# Designing a minibinder for a bacterial thioredoxin-related protein

Target sequence: MRKLILLLVLTLFVASCSRNKESVSSPQIKDITPKSSYNLLIVESESCIYCKQLDKDMRENESLKKALIGIDIHKLLYESNAKVRYKFGKEEGINQEDELVKMLGVNSFPYLIFYDKDGRIILSIPGYIEPKTFACVADYIKDNQYKRKSLQDYLKDKKCA

Starting binder: GVEVSEEELEEFEKLIDEAVELKKSGVSLEELAKIIIKFAGGDPEKAAKLLYEYGKRNIDKLKDDAVQMIIQYLNQKYLLNYIFFFEYDQ

Backbone model:
Amino acid sequence: MRKLILLLVLTLFVASCSRNKESVSSPQIKDITPKSSYNLLIVESESCIYCKQLDKDMRENESLKKALIGIDIHKLLYESNAKVRYKFGKEEGINQEDELVKMLGVNSFPYLIFYDKDGRIILSIPGYIEPKTFACVADYIKDNQYKRKSLQDYLKDKKCA
Amino acid sequence: GVEVSEEELEEFEKLIDEAVELKKSGVSLEELAKIIIKFAGGDPEKAAKLLYEYGKRNIDKLKDDAVQMIIQYLNQKYLLNYIFFFEYDQ
């Protein structure tokens, strides 16, 4: 999986960069490169009932909102051709949102990808998670618990599910 | 580990299509989830792998409300411990 993603990213990077005549740093290019110690990419679709519920939870659930403080959050839309600048480990470049969604091997909506300051993917979650569990996952990431124990054990110990 | 053959995935795709039709006919999500788990031999790790491969190959079908509801119910009730993918290996 990672080797396949690396090859696709290199190919698309070269092809994508040749047409930008004005500026690669244009404000219209979405930038999801890691700017924080902890970053979250949420991959969504326009026709996604659980994406709408997740978005509502993130706006309205106070415990979840607090748990997400300190995490830099970005979105990709499966139906979008808009350009996005990315960095996942050593794989970096500019691509269309829909192509990046395919490159990442996304298999559900919503799809959540936590990544660190170097763009290394820490955890991928295929599907909607309820606010209580989501808040616990965010804490698991921010507290570096992924370096010490599995998410499953953490969620059980904290009674998060 | 757990492997999914091309033949299994093709049969699983048909099963999901049938599950969507059964849902429209009023079959409960719990009953549909049990059918899907039984297809995987009662193995939640196998079921999670089948769903992973299904979603990759059928991403446009994931936009269908019935498909979303079936998968979400499975994930939440049966597969929670098997759907989190750790990629941290440094």
């Amino acid at each position: 999986m990672r080797k396949l993603i690396l090859l696709l990213v290199l190919t698309l990077f070269v092809a994508s960069c040749s047409r930008n005549k004005e500026s690669v740093s244009s404000p219209q290019i979405k930038d999801i490169t890691p700017k924080s110690s902890y970053n979250l990419l949420i991959v969504e679709s326009e026709s996604c009932i659980y994406c709408k519920q997740l978005d509502k939870d993130m706006r309205e659930n106070e415990s979840l909102k607090k748990a997400l403080i300190g995490i830099d959050i970005h979105k990709l839309l499966y139906e979008s051709n808009a350009k996005v600048r990315y960095k996942f480990g050593k794989e970096e470049g500019i691509n269309q949102e829909d192509e990046l969604v395919k490159m990442l091997g996304v298999n559900s909506f919503p799809y959540l990808i936590f990544y660190d300051k170097d763009g290394r993917i820490i955890l991928s979650i295929p599907g909607y998670i309820e606010p209580k569990t989501f808040a616990c996952v965010a804490d698991y990431i921010k507290d570096n618990q992924y370096k010490r124990k599995s998410l499953q054990d953490y969620l059980k110990d904290k009674k998060c599910a | 580990g757990v492997e999914v053959s091309e033949e299994e995935l093709e049969e699983f795709e048909k099963l999901i299509d049938e599950a969507v039709e059964l849902k429209k006919s009023g079959v409960s999500l719990e009953e549909l989830a049990k059918i899907i788990i039984k297809f995987a031999g009662g193995d939640p790790e196998k079921a999670a792998k089948l769903l992973y491969e299904y979603g990759k190959r059928n991403i446009d079908k994931l936009k269908d409300d019935a498909v979303q509801m079936i998968i979400q119910y499975l994930n939440q009730k049966y597969l929670l411990n098997y759907i989190f993918f750790f990629e941290y290996d440094q």

All structures and binding outcomes here come from computation, and none has been measured.

1. What does K56->R/D65->E/M69->H/N81->E do for the starting binder? The variant comes out ahead in the prediction and becomes the current lead. In helix 5, H69 keeps methionine's contact with target I49 and adds packing and a hydrogen bond to target Y50, while the longer E65 reaches I49. R56 in helix 3 settles against target N107, and loop residue 81 keeps its backbone hydrogen bond to target Q152. Better coverage of I49 and Y50 may explain the gain, though no swap is isolated.

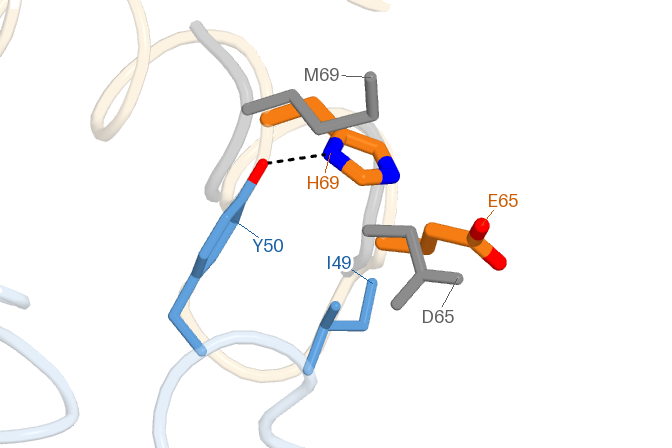
M69->H and D65->E beside target I49 and Y50, with old side chains gray, new ones orange and target residues blue. The close-ups each come from a single predicted structure, whose polar contacts are dashed; the text counts only contacts that most of the models share.

2. How does R56->L/N75->Y/I83->S fare? The modelled interface improves, making this the current lead. L56 rests on target G105 as well as N107. In helix 5, Y75 trades asparagine's hydrogen bond to the target P126 backbone for packing on that proline and a hydrogen bond to N107. Loop residue S83 still touches P126. Together these apparently outweigh a lost salt bridge between binder K63 and target E79.

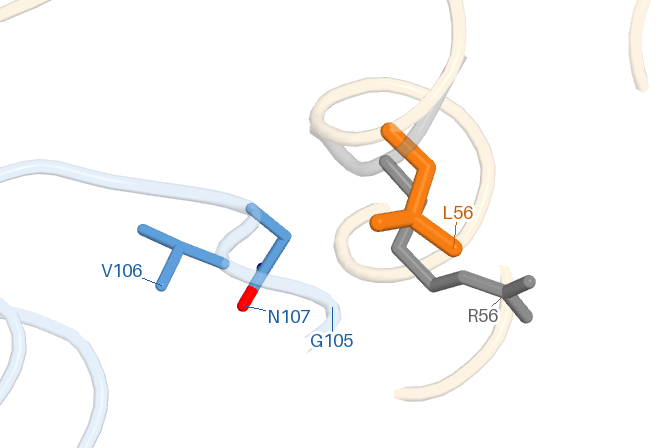
R56->L beside target G105, V106 and N107.

3. What follows from Y52->L/I59->V/K63->R/E81->D? The variant underperforms badly in silico and is dropped. In helix 4, V59 keeps isoleucine's partners and R63 pairs with target E79, while loop residue D81 engages target Q152. However, L52 in helix 3 largely withdraws from target N107, and binder Y75 loses its hydrogen bond there. Those losses may matter, but the contacts do not explain so large a fall.

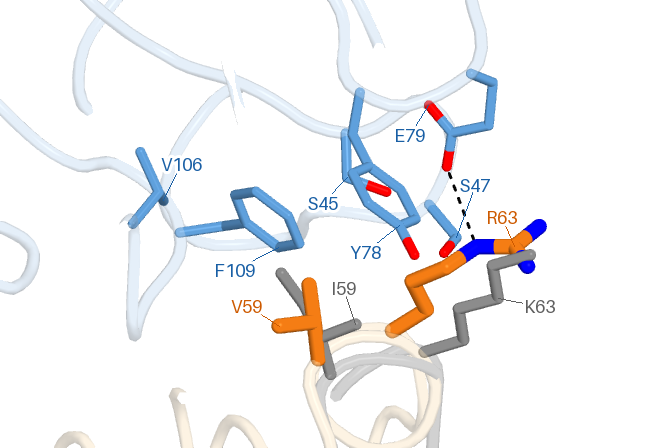
K63->R and I59->V near target S47, Y78, E79 and F109.

4. Where does L51->K/E81->L/E87->R stand? It is superior by the score and becomes the current lead. From helix 3, K51 donates a hydrogen bond to the target P126 backbone, which leucine's side chain cannot do. E81 has only grazed target Q152 in the preceding lead; L81 restores the backbone hydrogen bond and lies against Q152, L155 and K156, suggesting that this helix face suits a nonpolar side chain. Loop residue R87 keeps glutamate's contacts, and binder K63 regains its salt bridge, although Y75 loses its bond to target N107.

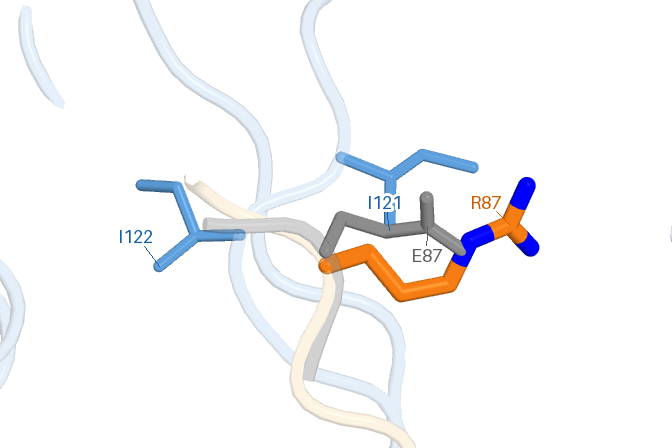
E87->R beside target I121 and I122.

5. What is the effect of K51->R/G55->I/R87->N? The modelled interface deteriorates sharply, so the current lead stays. R51 still bonds to target P126. N87 keeps the backbone pairing with target I122 but no longer covers I121. In helix 3, I55 adds bulk against target S108, while binder L62 loses that contact and D60 loses its hydrogen bond to target Y78. Crowding where glycine left room is one possible cause.

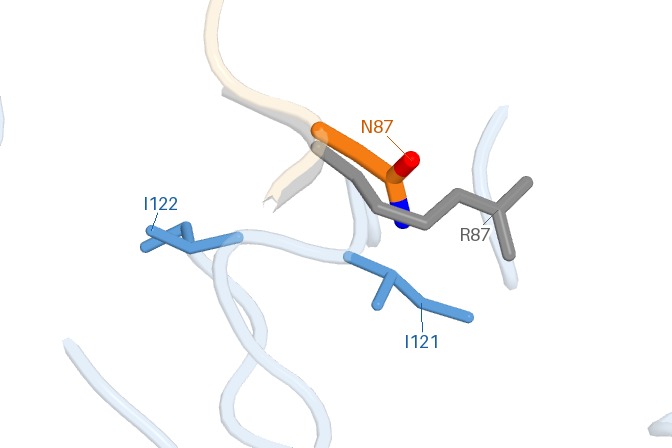
R87->N beside target I121 and I122.

6. How does K63->T/Q68->Y/L81->N/S83->L compare? It comes out far behind in the prediction and is discarded. The binder cannot be placed reliably, so its new contacts are unknown. In the current lead, Q68 in helix 5 hydrogen-bonds to the backbone of target S47 and I49, an arrangement tyrosine is unlikely to reproduce. The swaps also remove K63's charge and L81's nonpolar surface.

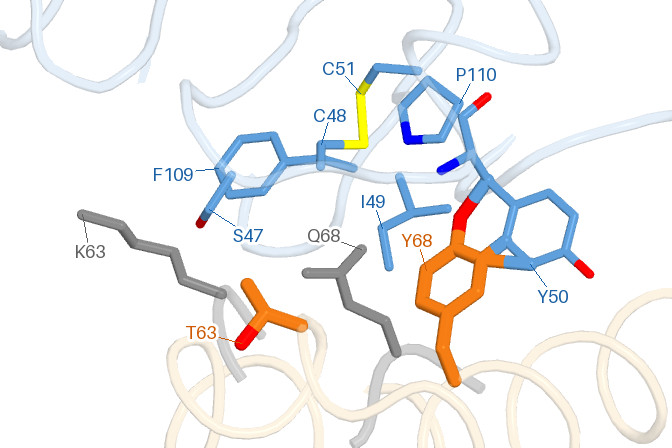
Q68->Y and K63->T with target S47, I49, Y50 and F109.

7. What happens with K38->E/A66->D/F84->Y/R87->E? The prediction is about level, and the current lead is kept. Positions 38 in helix 2 and 66 in helix 5 make no lasting target contact before or after. Loop residue Y84 preserves the ring's packing on target L123, L151 and Q152, and adds a hydrogen bond to the Q152 backbone. E87 keeps arginine's contacts, suggesting that charge matters little there.

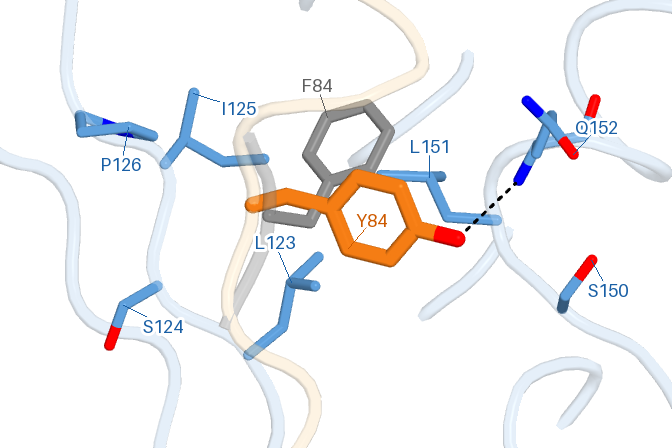
F84->Y near target L123, L151 and Q152.

8. What does D60->E/F85->Y/F86->Y/R87->E bring? It roughly ties in silico and is not adopted. E60 in helix 4 retains the hydrogen bond to target Y78 and adds packing. In the terminal loop, Y85 keeps its backbone pairing with target S124 and reaches Y111 and P126. Meanwhile, Y86 leaves target Y146, and E87 loosens from target I121 and I122. Gains and losses may cancel.

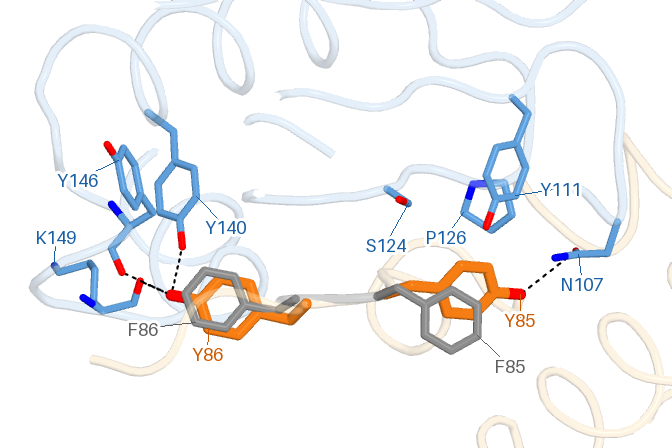
F85->Y and F86->Y near target Y111, S124, P126 and Y146.

9. How does the binder respond to E65->Y/Q68->N/F84->G? The variant is far inferior by the score and is set aside. Y65 still meets target I49, but the shorter N68 bonds to the backbone of target F109 instead of S47 and I49. G84 has no side chain to cover target L123 and L151. The binder shifts, and its H69 loses the hydrogen bond to target Y50. Either shortening could be responsible.

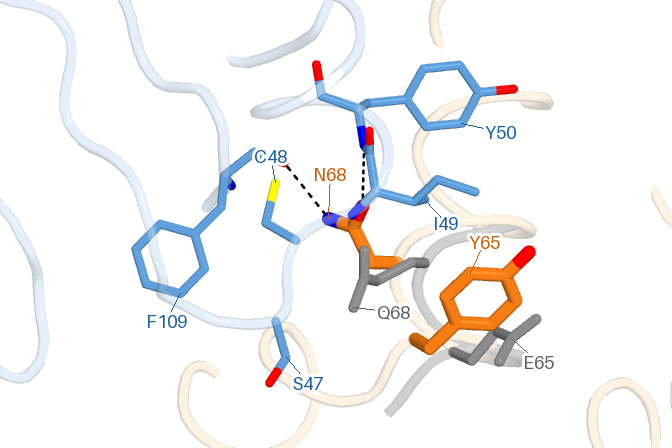
Q68->N and E65->Y near target S47, I49, Y50 and F109.

10. What comes of K51->N/K63->F/H69->M/F84->L? It underperforms heavily in silico, leaving the current lead in place. No dependable binding arrangement emerges, so contacts cannot settle the cause. The swaps replace the side chains that make polar links to target P126, E79 and Y50, along with the aromatic ring against target L123 and L151.

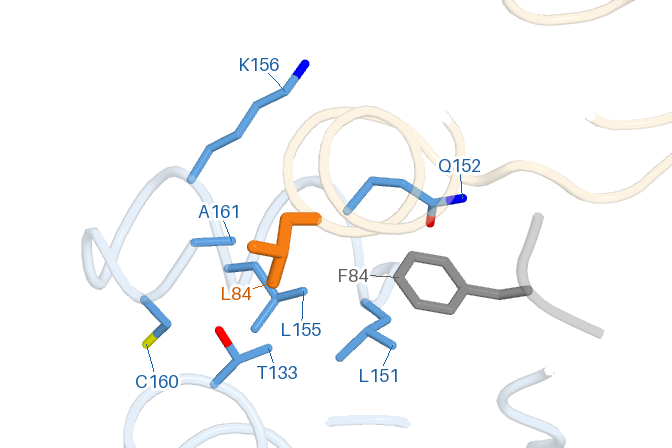
F84->L near target L151, Q152 and L155, with the variant laid onto the earlier design's pose.

11. How does D60->E/F86->W/Y88->W perform? The modelled interface is about as good as before, and the current lead remains. E60 again bonds to target Y78. In the terminal loop, W86 lies on target L123 rather than Y146, while W88 keeps tyrosine's contacts with target Y146 and K147. This end of the binder seems to have room for larger rings.

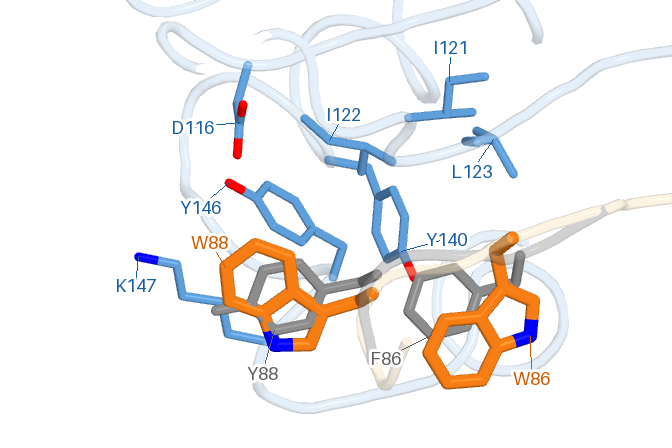
Y88->W and F86->W near target L123, Y146 and K147.

12. What results from K63->Y/Y75->F/Q76->W? The variant falls far behind in the prediction and is dropped. Y63 forfeits the salt bridge, while F75 keeps the contacts with target P126 and G127. In helix 5, W76 replaces glutamine's hydrogen bond to target E130 with packing on I129, E130 and T133. The binder moves, and its Q72 no longer rests on target Y128. A bulky ring at this polar contact may be what displaces it.

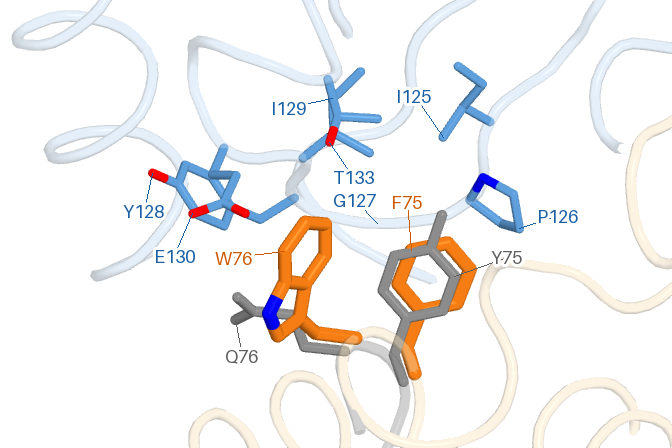
Y75->F and Q76->W near target P126, G127, E130 and T133.

13. Where does K51->T/Q68->F/Y75->W land? It is much inferior by the score and is not kept. The short T51 loses the bond to target P126, and W75 touches P126 but no longer G127. F68 lies against target C48, Y50 and F109, yet its ring cannot make glutamine's hydrogen bonds. Binder H69 also loses its bond to Y50. Nonpolar contact seems a poor substitute for these polar links.

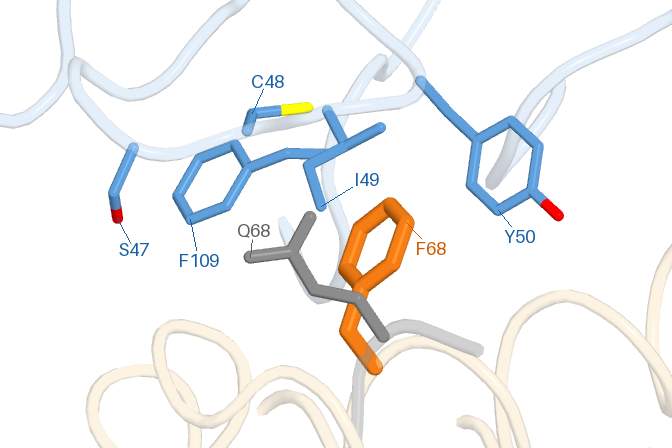
Q68->F near target S47, C48, I49, Y50 and F109.

14. What does K63->L/Q68->E/L81->F yield? The modelled interface deteriorates greatly, and the current lead stands. E68 still touches target Y50 but loses the bonds to the S47 and I49 backbone, plausibly because glutamate has glutamine's shape without its hydrogen-bond donor. L63 has no stable partner, and F81 only brushes target Q152. The binder shifts, losing hydrogen bonds to target Y78 and E130 as well.

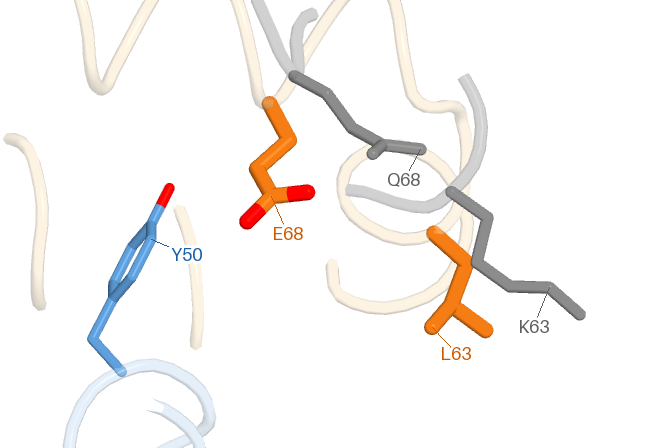
Q68->E and K63->L with target Y50, the old binder laid onto the new pose.

15. How does L56->K/K63->L/H69->E turn out? It runs about even in silico and does not replace the current lead. K56 barely reaches target N107, and E69 keeps target I49 but loses Y50. L63 gives up the salt bridge for packing on target Y78 and F109 and a backbone hydrogen bond to S47, which may compensate. Since K63->L is tolerated here, the swaps at 68 and 81 are likelier causes of variant 14's decline.

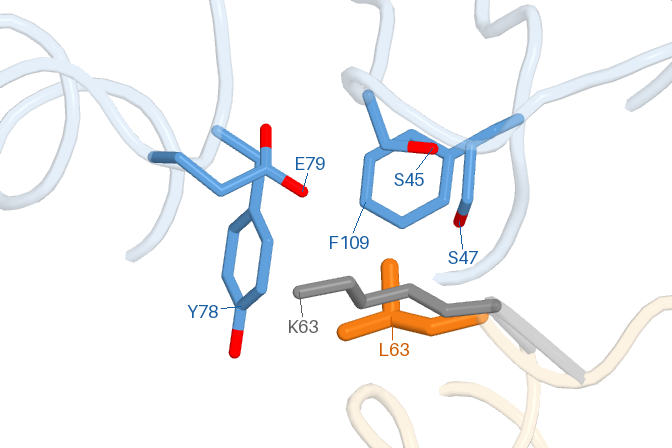
K63->L near target S47, Y78, E79 and F109.

The best design overall is variant 4, far ahead of the start in the prediction and with a confidently modelled interface. It accumulates variants 1, 2 and 4, amounting to L51->K/K56->L/D65->E/M69->H/N75->Y/N81->L/I83->S/E87->R.

Final binder: GVEVSEEELEEFEKLIDEAVELKKSGVSLEELAKIIIKFAGGDPEKAAKLKYEYGLRNIDKLKDEAVQHIIQYLYQKYLLLYSFFFRYDQ

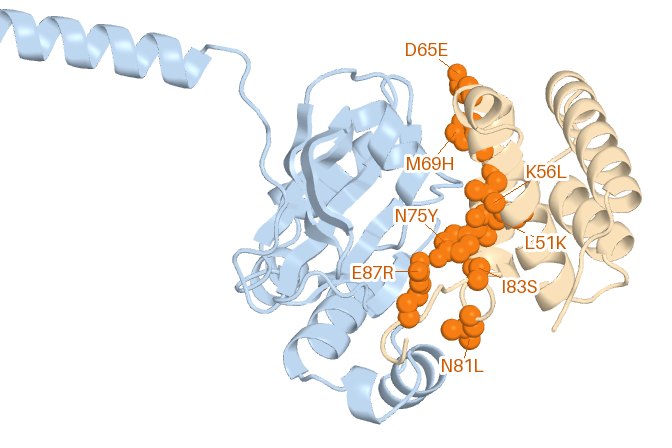
The whole final complex, with the target pale blue, the binder pale orange and side chains that differ from the start as orange spheres.

For this target, the predictions favor hydrogen bonds to exposed backbone, surrounded by packing, though the grouped swaps make each position's role an inference. The most consistent case is binder Q68, whose amide meets target S47 and I49: every variant replacing it falls far behind. The same holds for K51, which reaches the target P126 backbone. Along helix 5, the favored design places E65 and H69 at target I49 and Y50, the Y75 ring on target P126, and glutamines 72 and 76 at target Y128 and E130. In the terminal loop, it has leucine at 81 and an aromatic ring at 84 against the target helix around Q152, with backbone pairing from 85 and 87 to target S124 and I122.

The predictions tolerate either charge at binder 87, other aromatics at 85, 86 and 88, either acid at 60 and, in one combination, loss of the polar links at 63 and 69. They disfavor combinations that replace Q68 or K51, remove the ring at 52 or 84, exchange L81, or add bulk at 55 or 76.